Student: A lone tryptophan sits on the sheet of our target, the bacterial small ribosomal subunit protein bS6.

The target sequence is: MKQNLYETIIIIDPQLDQEKIEELVNKIQKIITDSGGSIRKVDQWGKKRMAYEIKKKQYGYYIYFFYESDGSVIDAIGKDFRLNEFILRDLTVKLDMKAVRQMEKGKIVDFRKFGRMNQNRMHRANA

The starting minibinder is: PSLMEHVDALRQLALSAVLYLIDGGDVETGKEIAKKIRDILNKVPGLREVELTYIGADGKQVTMTIKDFLKKFEAKIKKNQ

The two are predicted to dock like this:
Amino acid sequence: MKQNLYETIIIIDPQLDQEKIEELVNKIQKIITDSGGSIRKVDQWGKKRMAYEIKKKQYGYYIYFFYESDGSVIDAIGKDFRLNEFILRDLTVKLDMKAVRQMEKGKIVDFRKFGRMNQNRMHRANA
Amino acid sequence: PSLMEHVDALRQLALSAVLYLIDGGDVETGKEIAKKIRDILNKVPGLREVELTYIGADGKQVTMTIKDFLKKFEAKIKKNQ
């Protein structure tokens, strides 16, 4: 399965109490892990002023999720977000790591161009 | 900085830029984000070809290279001035 690094921000009702915020965070983490993903970081950025009102609110509570998963997670979290009345907005971003992996492979492959007998040179490159 | 440190910085800046496009913000913040992305792409040109995908609340997907995204982002900041 191709794994991607995703970043998701949700903006929720700033008046939601902390208990419900933690329930929502736990639910989203579970959706990600149930989809086969793994959580790298969860960060509550807190209350922030939005550039324009959403549902008559000028402030939102921002929560950041950084995780690794295949693409199936997007449908799973999207369905949950659309049904949750406390989520004012969500955003998911990914970078396709294929180009980055090729750049790292290029370093390793260059050493391998000198033949099979030189394989052990390729094991030193991880700083 | 290592390649992955540049990638990590680019990822965070791309998220900030997409959030700026959707929620808005002041022009100076937008200019700072754009400058930092451009600085990374100048240091590591191969990252220009990395594809960025962002998915909004309606599930609508937009995909483009970082190079093309930066052009669109800079144009949007100019329009907001």
């Amino acid at each position: 399965m191709k794994q991607n690094l995703y970043e998701t921000i949700i903006i929720i009702d700033p008046q939601l109490d902390q208990e419900k915020i933690e329930e929502l965070v736990n639910k989203i983490q579970k959706i990600i892990t149930d989809s086969g993903g793994s959580i790298r970081k969860v960060d509550q950025w807190g209350k922030k002023r939005m550039a324009y009102e959403i549902k008559k609110k000028q402030y939102g509570y921002y929560i950041y999720f950084f995780y690794e998963s295949d693409g199936s997670v997007i449908d799973a979290i999207g369905k949950d977000f659309r049904l949750n009345e406390f989520i004012l907005r969500d955003l998911t971003v990914k970078l396709d790591m294929k180009a980055v992996r090729q750049m790292e492979k290029g370093k390793i492959v260059d050493f391998r161009k000198f033949g099979r007998m030189n394989q052990n040179r390729m094991h030193r490159a991880n700083a | 900085p290592s390649l992955m440190e540049h990638v990590d910085a680019l990822r965070q800046l791309a998220l900030s830029a997409v959030l700026y496009l959707i929620d808005g913000g002041d022009v100076e913040t937008g200019k700072e984000i754009a400058k930092k992305i451009r600085d990374i792409l100048n240091k590591v040109p191969g990252l220009r070809e990395v594809e960025l995908t962002y998915i909004g609340a309606d599930g609508k997907q937009v995909t483009m290279t970082i190079k093309d995204f930066l052009k669109k982002f800079e144009a949007k900041i100019k329009k907001n001035q």

How do they meet?

Tutor: The binder's first helix lies across that sheet, while its first strand pairs with the backbone of target Thr92, Lys94 and Asp96. All structures and shifts in binding here are computed predictions, with no measurement behind them.

Student: Binder Asp23 hydrogen-bonds to target Tyr62 and forms a salt bridge with Arg89, while binder Val44 grazes target Met103. What does D23R/V44A do?

Tutor: It ranks far worse than the start, with no reliable pose. Placing arginine beside target Arg89 may turn attraction into repulsion, though V44A could contribute.

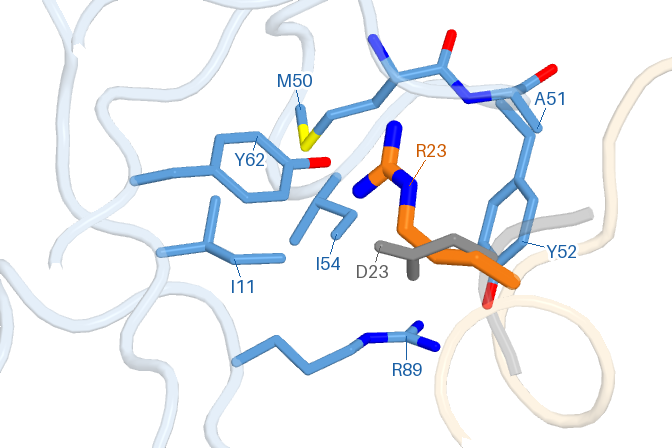
D23R is overlaid on the earlier pose near target Tyr62 and Arg89, with the old side chain gray, the new one orange and target residues blue. Here and below, any dashes link polar atoms that lie close in one sampled model; some don't hold up in repeat predictions, and the text doesn't count them.

Student: And L15F/D23F/A57S? Binder Leu15 touches target Glu7, Ile9, Tyr64, Leu91 and Val93; binder Asp23 has those polar contacts, and Ala57 has no lasting partner.

Tutor: This variant ranks far better and becomes the current lead. Binder Phe15 keeps its predecessor's partners except Leu91. Binder Phe23 rests against target Ile11, Arg89 and Leu91, and binder Ser57 makes backbone hydrogen bonds with target Arg82 and Asp90. Binder Leu19 also reaches target Ile9 and Trp45, the tryptophan. Broader nonpolar packing and an anchored loop probably outweigh the lost salt bridge, but no single mutation can take the credit.

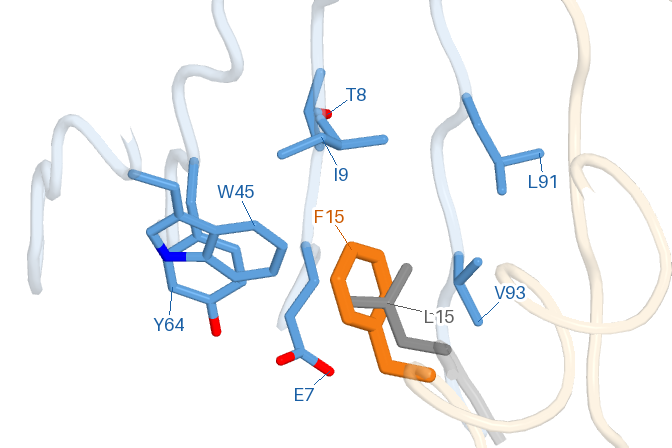
L15F is shown among target Glu7, Ile9, Tyr64 and Val93.

Student: What if L19E/F23E puts acids where the binder meets target Ile9, Trp45, Ile11, Arg89 and Leu91?

Tutor: That ranks worse than the current lead. In a different pose, both glutamates touch target Tyr52, and binder Glu23 pairs with target Arg89. The salt bridge apparently cannot replace the hydrophobic packing.

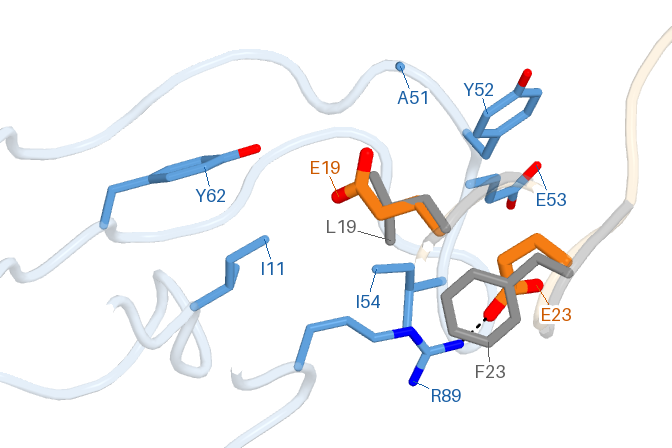
L19E/F23E appears near target Tyr52 and Arg89, with the old binder overlaid on the new pose.

Student: Binder Ile66, in the fourth helix, only brushes target Leu95. How does I66R fare?

Tutor: It ranks far worse, and its placement is uncertain. So slight a contact hardly explains that; perhaps isoleucine supports the binder's own fold, where a charge would be costly.

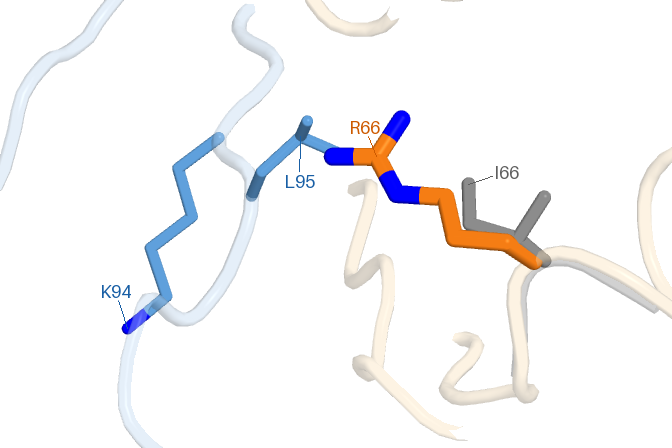
I66R is overlaid on the earlier pose beside target Lys94 and Leu95.

Student: V50D/D58N changes two loop residues. Binder Val50 leans on target Leu95, and binder Asp58 skims target Arg82.

Tutor: The pair ranks far worse. Binder Asp50 leaves target Leu95 for Met97 and hydrogen-bonds to the backbone of Lys98 and Ala99, while binder Asn58 remains peripheral. Binder Arg11 loses target Leu95 too, so uncovering that leucine is a plausible cost.

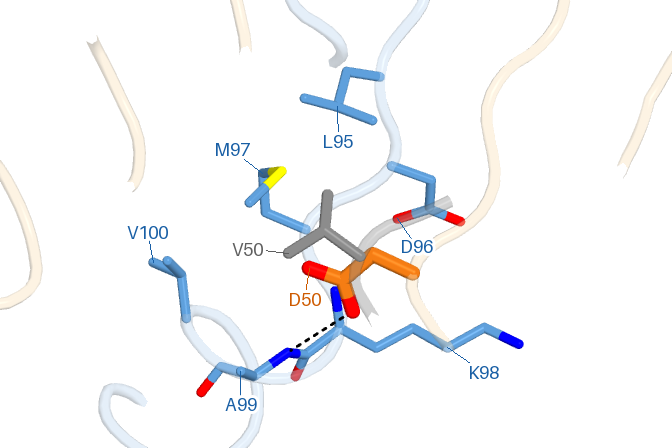
V50D is shown with target Leu95, Met97, Lys98 and Ala99.

Student: What about R11H/T53L? Binder Arg11 forms a salt bridge with target Glu7 and touches Phe66 and Leu95; binder Thr53 pairs with target Lys94 through the backbone.

Tutor: It ranks far worse, without a trustworthy pose. Histidine lacks arginine's reach and dependable charge, and leucine favors strands less than threonine does. Either could matter.

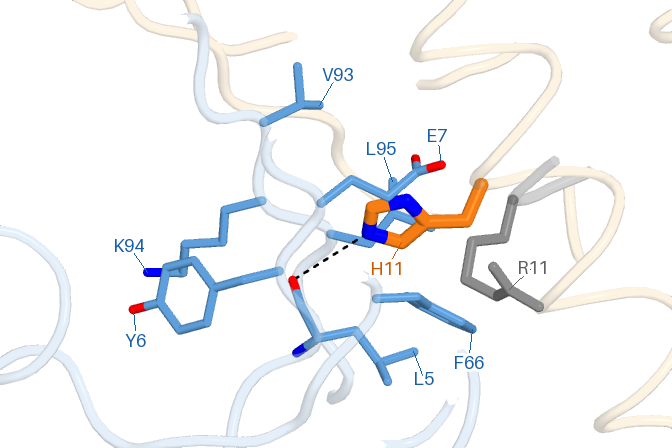
R11H is shown near target Glu7, Phe66 and Leu95.

Student: Consider F15L/I22D/G46Q. Binder Phe15 covers target Glu7, Ile9, Tyr64 and Val93, binder Ile22 touches target Leu91, and binder Gly46 scarcely reaches target Met103.

Tutor: Together they rank far worse. Binder Asp22 gains a salt bridge to target Arg89, and binder Gln46 meets target Met103. However, binder Leu15, Leu19 and Phe23 lose target Glu7, Trp45 and Leu91, respectively. Looser packing along the helix seems to outweigh the gains.

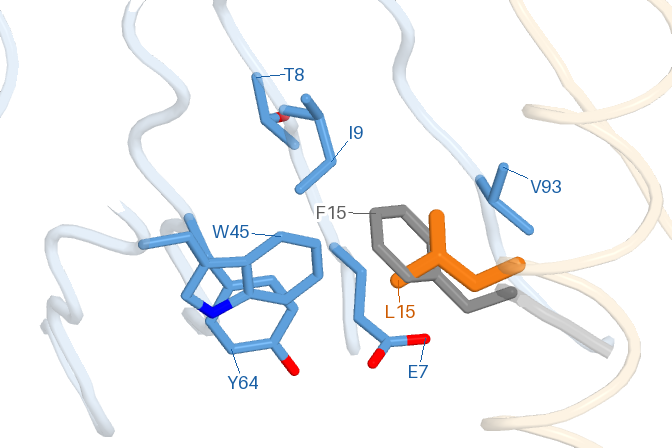
F15L is shown against target Glu7, Ile9, Trp45 and Tyr64.

Student: R11E/V18L/I66M alters binder Arg11, the partner of target Glu7; binder Val18, on target Leu91 and Val93; and binder Ile66, just within reach of target Leu95. What happens?

Tutor: The ranking is far worse, and no dependable pose emerges. Binder Glu11 would probably repel target Glu7, although the other mutations cloud the cause.

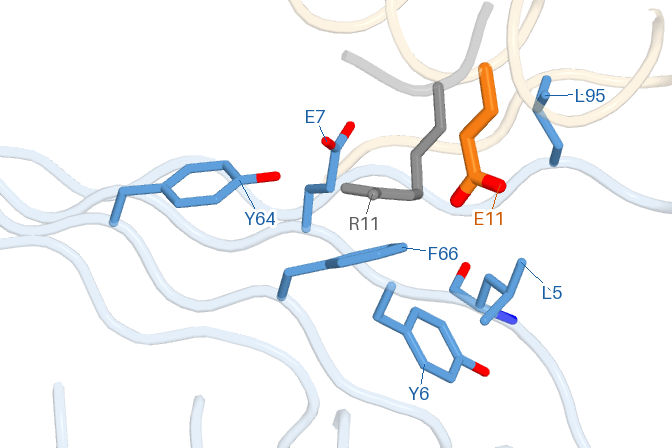
R11E appears beside target Leu5, Glu7 and Phe66.

Student: Binder Ile55 touches target Ile74 and pairs with the backbone of Thr92. What does I55T do alone?

Tutor: It ranks far worse. The pose shifts, and binder Thr55 hydrogen-bonds to target Asp90, giving up both former partners. Threonine is branched like isoleucine but polar, which suggests that a nonpolar side chain helps hold this strand in place.

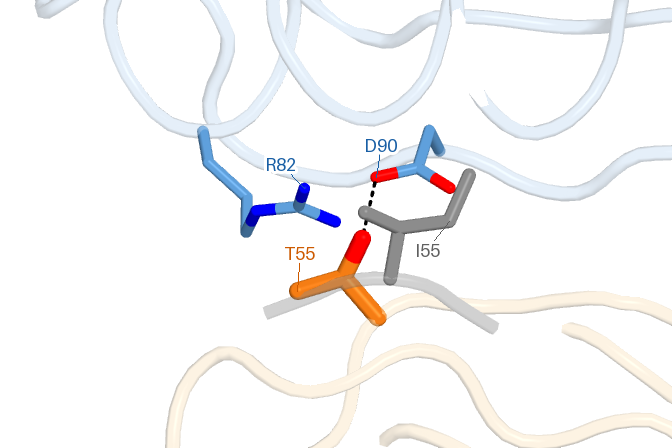
I55T appears near target Arg82 and Asp90, with the old binder overlaid on the new pose.

Student: And A14K, where the binder's alanine makes only glancing contact with target Leu95?

Tutor: Lysine there ranks far worse, leaving the binding pose unresolved. This position lies between binder Arg11 and Val18 on the contacting side of the helix, so there may be no room for a long, charged side chain.

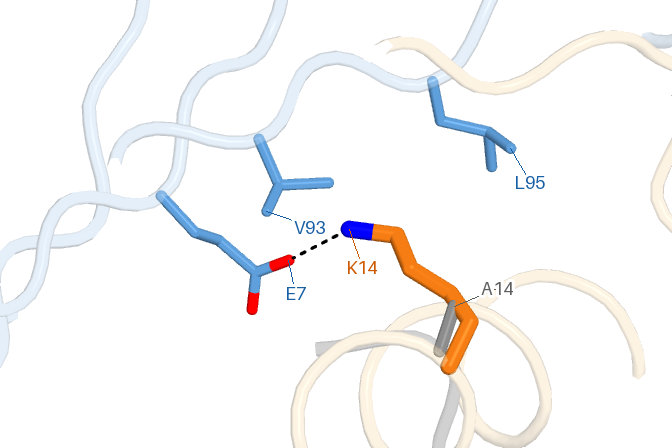
A14K is shown with target Glu7, Val93 and Leu95.

Student: How about F15L/I22L/S57A? Binder Phe15 sits over the patch around target Ile9, binder Ile22 meets target Leu91, and binder Ser57 bonds with target Arg82 and Asp90.

Tutor: This combination ranks far worse. Binder Leu15 still lies on the sheet, but Leu22 hardly reaches the target and Ala57 loses the loop's hydrogen bonds. Two mutations from the current lead are undone here, which suggests that Phe15, Ser57 or both are valuable, though I22L may share the blame.

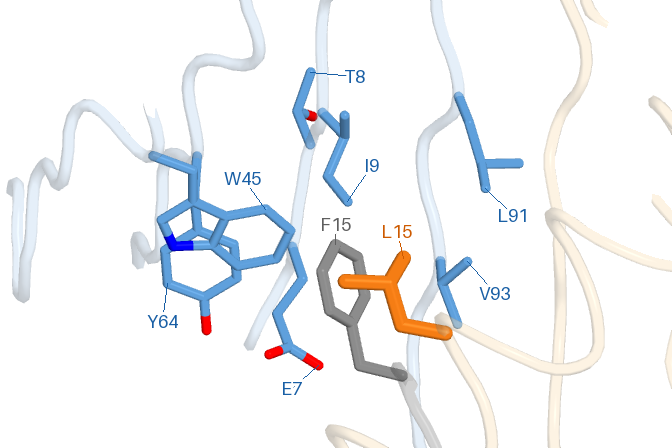
F15L is shown among target Ile9, Tyr64, Leu91 and Val93.

Student: V18A/I55V trims two side chains: binder Val18, against target Leu91 and Val93, and binder Ile55, against target Ile74 and paired with Thr92.

Tutor: It ranks better and takes over as the current lead. Binder Ala18 only skims its old partners, while Val55 keeps both the packing and the backbone pairing. Binder Arg11 gains target Leu5, and binder Leu52 gains target Val93. Less bulk may let the binder settle closer. Valine is shaped much like threonine, so the contrast with I55T points toward polarity as that variant's problem.

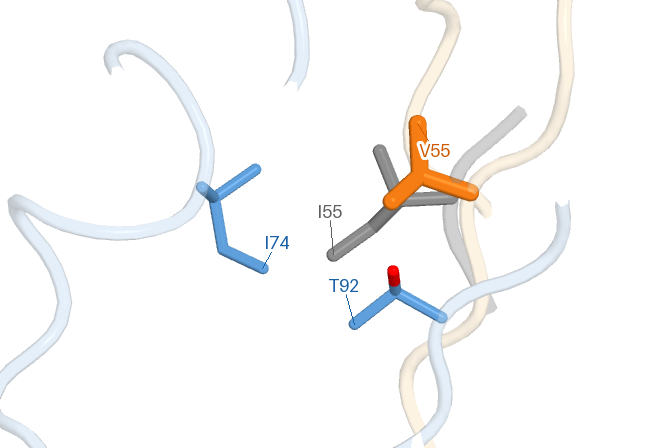
I55V is shown beside target Ile74 and Thr92.

Student: From that lead, what does M4R/E51D/L52F do? Binder Met4 touches target Met97, binder Glu51 pairs with the backbone of target Asp96 despite their like charges, and binder Leu52 contacts target Val93 and Leu95.

Tutor: It ranks about the same, so the current lead stays. Binder Arg4 forms a salt bridge with target Glu104, binder Asp51 keeps both the pairing and the like charge, and binder Phe52 adds target Lys94. Meanwhile, binder Arg11 loses its salt bridge and its contacts with target Phe66 and Leu95. Gains and losses may cancel.

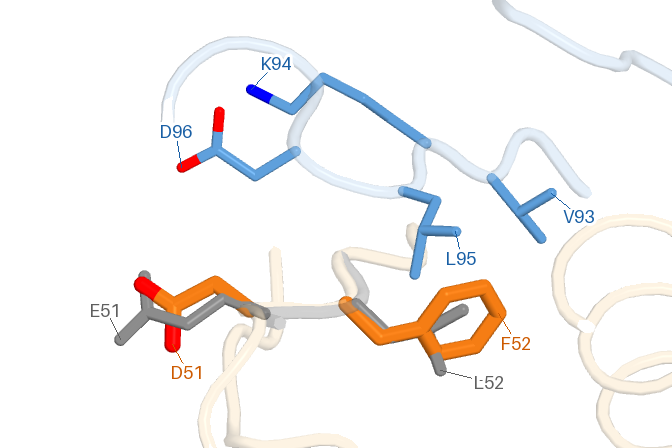
E51D/L52F appears along target Val93, Lys94, Leu95 and Asp96.

Student: E49F/V50Y/T53Y introduces aromatic rings. Binder Glu49 grazes target Ala99, binder Val50 rests on target Leu95, and binder Thr53 lies along target Lys94. How does it compare?

Tutor: It ranks far worse, and the binder cannot be placed with confidence. The rings might crowd the paired strands or distort the preceding loop, but their effects cannot be separated.

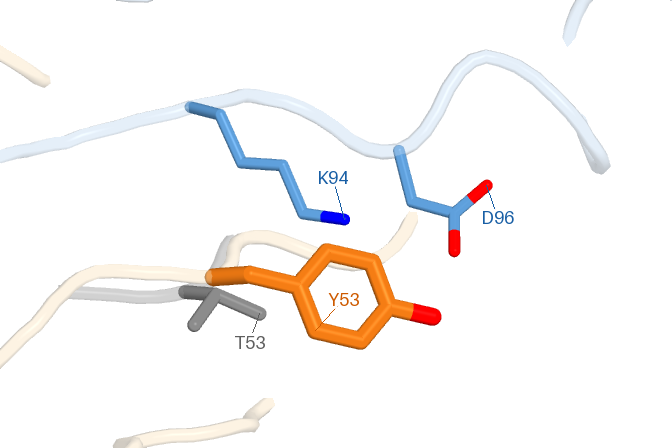
T53Y is overlaid on the earlier pose near target Lys94 and Asp96.

Student: And L19W/L47A/Q61Y? Binder Leu19 touches target Ile9, Trp45 and Leu91, binder Leu47 brushes target Val100 and Met103, and binder Gln61 meets target Ile74.

Tutor: That variant ranks far worse, with no convincing pose. Tryptophan may be too bulky for this spot, or shortening binder Leu47 may loosen the fold; Q61Y could also play a part.

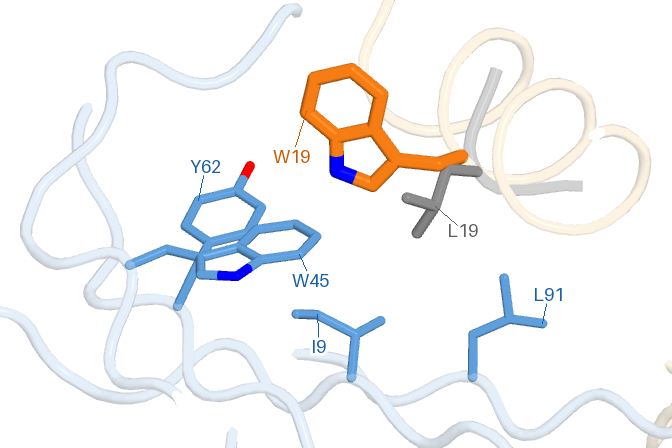
L19W is overlaid on the earlier pose among target Ile9, Trp45, Tyr62 and Leu91.

Student: What about L19M alone, replacing the same leucine against target Ile9, Trp45 and Leu91?

Tutor: Methionine ranks better, making this the current lead. Binder Met19 keeps target Trp45 and Leu91 but loses Ile9. Binder Phe23 gains target Asp90, while binder Leu10 loses target Leu95. The contacts alone don't explain the improvement, though a flexible, sulfur-bearing chain may fit well against the tryptophan ring.

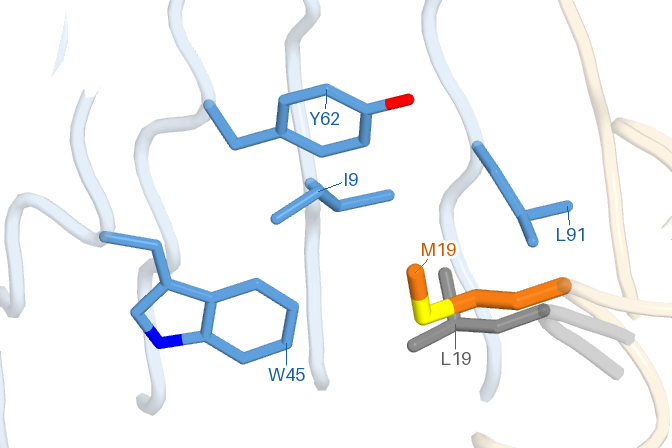
L19M is shown with target Ile9, Trp45, Tyr62 and Leu91.

Student: Binder Gln61 lies against target Ile74. What comes of Q61M?

Tutor: The ranking is essentially unchanged, and the mutation is not kept. Binder Met61 still touches target Ile74, and binder Met19 picks up target Ile9. Either long side chain seems adequate at this loop position.

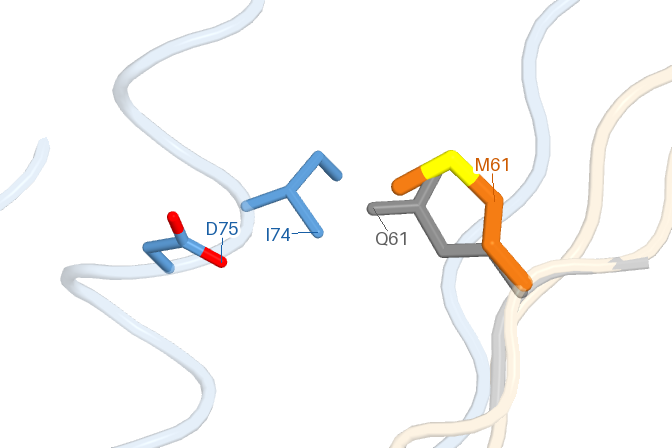
Q61M is shown beside target Ile74 and Asp75.

Student: Which design comes out best overall?

Tutor: The one carrying L15F/V18A/L19M/D23F/I55V/A57S. It ranks far better than the start and has a confidently predicted interface.

Its sequence is: PSLMEHVDALRQLAFSAAMYLIFGGDVETGKEIAKKIRDILNKVPGLREVELTYVGSDGKQVTMTIKDFLKKFEAKIKKNQ

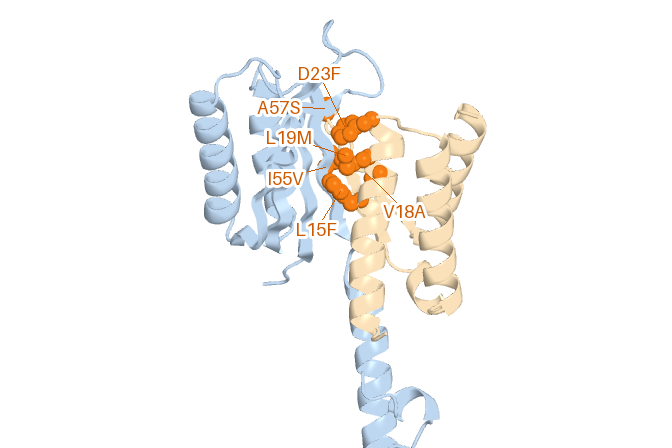
The whole final complex shows the target in pale blue and the binder in pale orange, with side chains that differ from the start as orange spheres.

Student: So what does this target want from a binder?

Tutor: The predictions favor a largely nonpolar helix face across the sheet. Binder Phe15 covers target Ile9, Tyr64 and Val93, flexible binder Met19 meets target Trp45, and binder Phe23 lies on target Ile11, Arg89 and Leu91. Alanine suits binder positions 14 and 18, and a long arginine at 11 reaches target Glu7.

They also favor a strand paired with target Thr92, Lys94 and Asp96, supported by hydrophobic binder residues: 50, 52 and 66 around target Leu95, and 55 against target Ile74. Just beyond, binder Ser57 hydrogen-bonds to target Asp90.

They disfavor charge at binder positions 14 and 66, and polar threonine at 55. Less certainly, since those mutations come in groups, they disfavor replacing binder Arg11, acids or bulky rings at 19 and 50, and trading nonpolar packing for a salt bridge with target Arg89.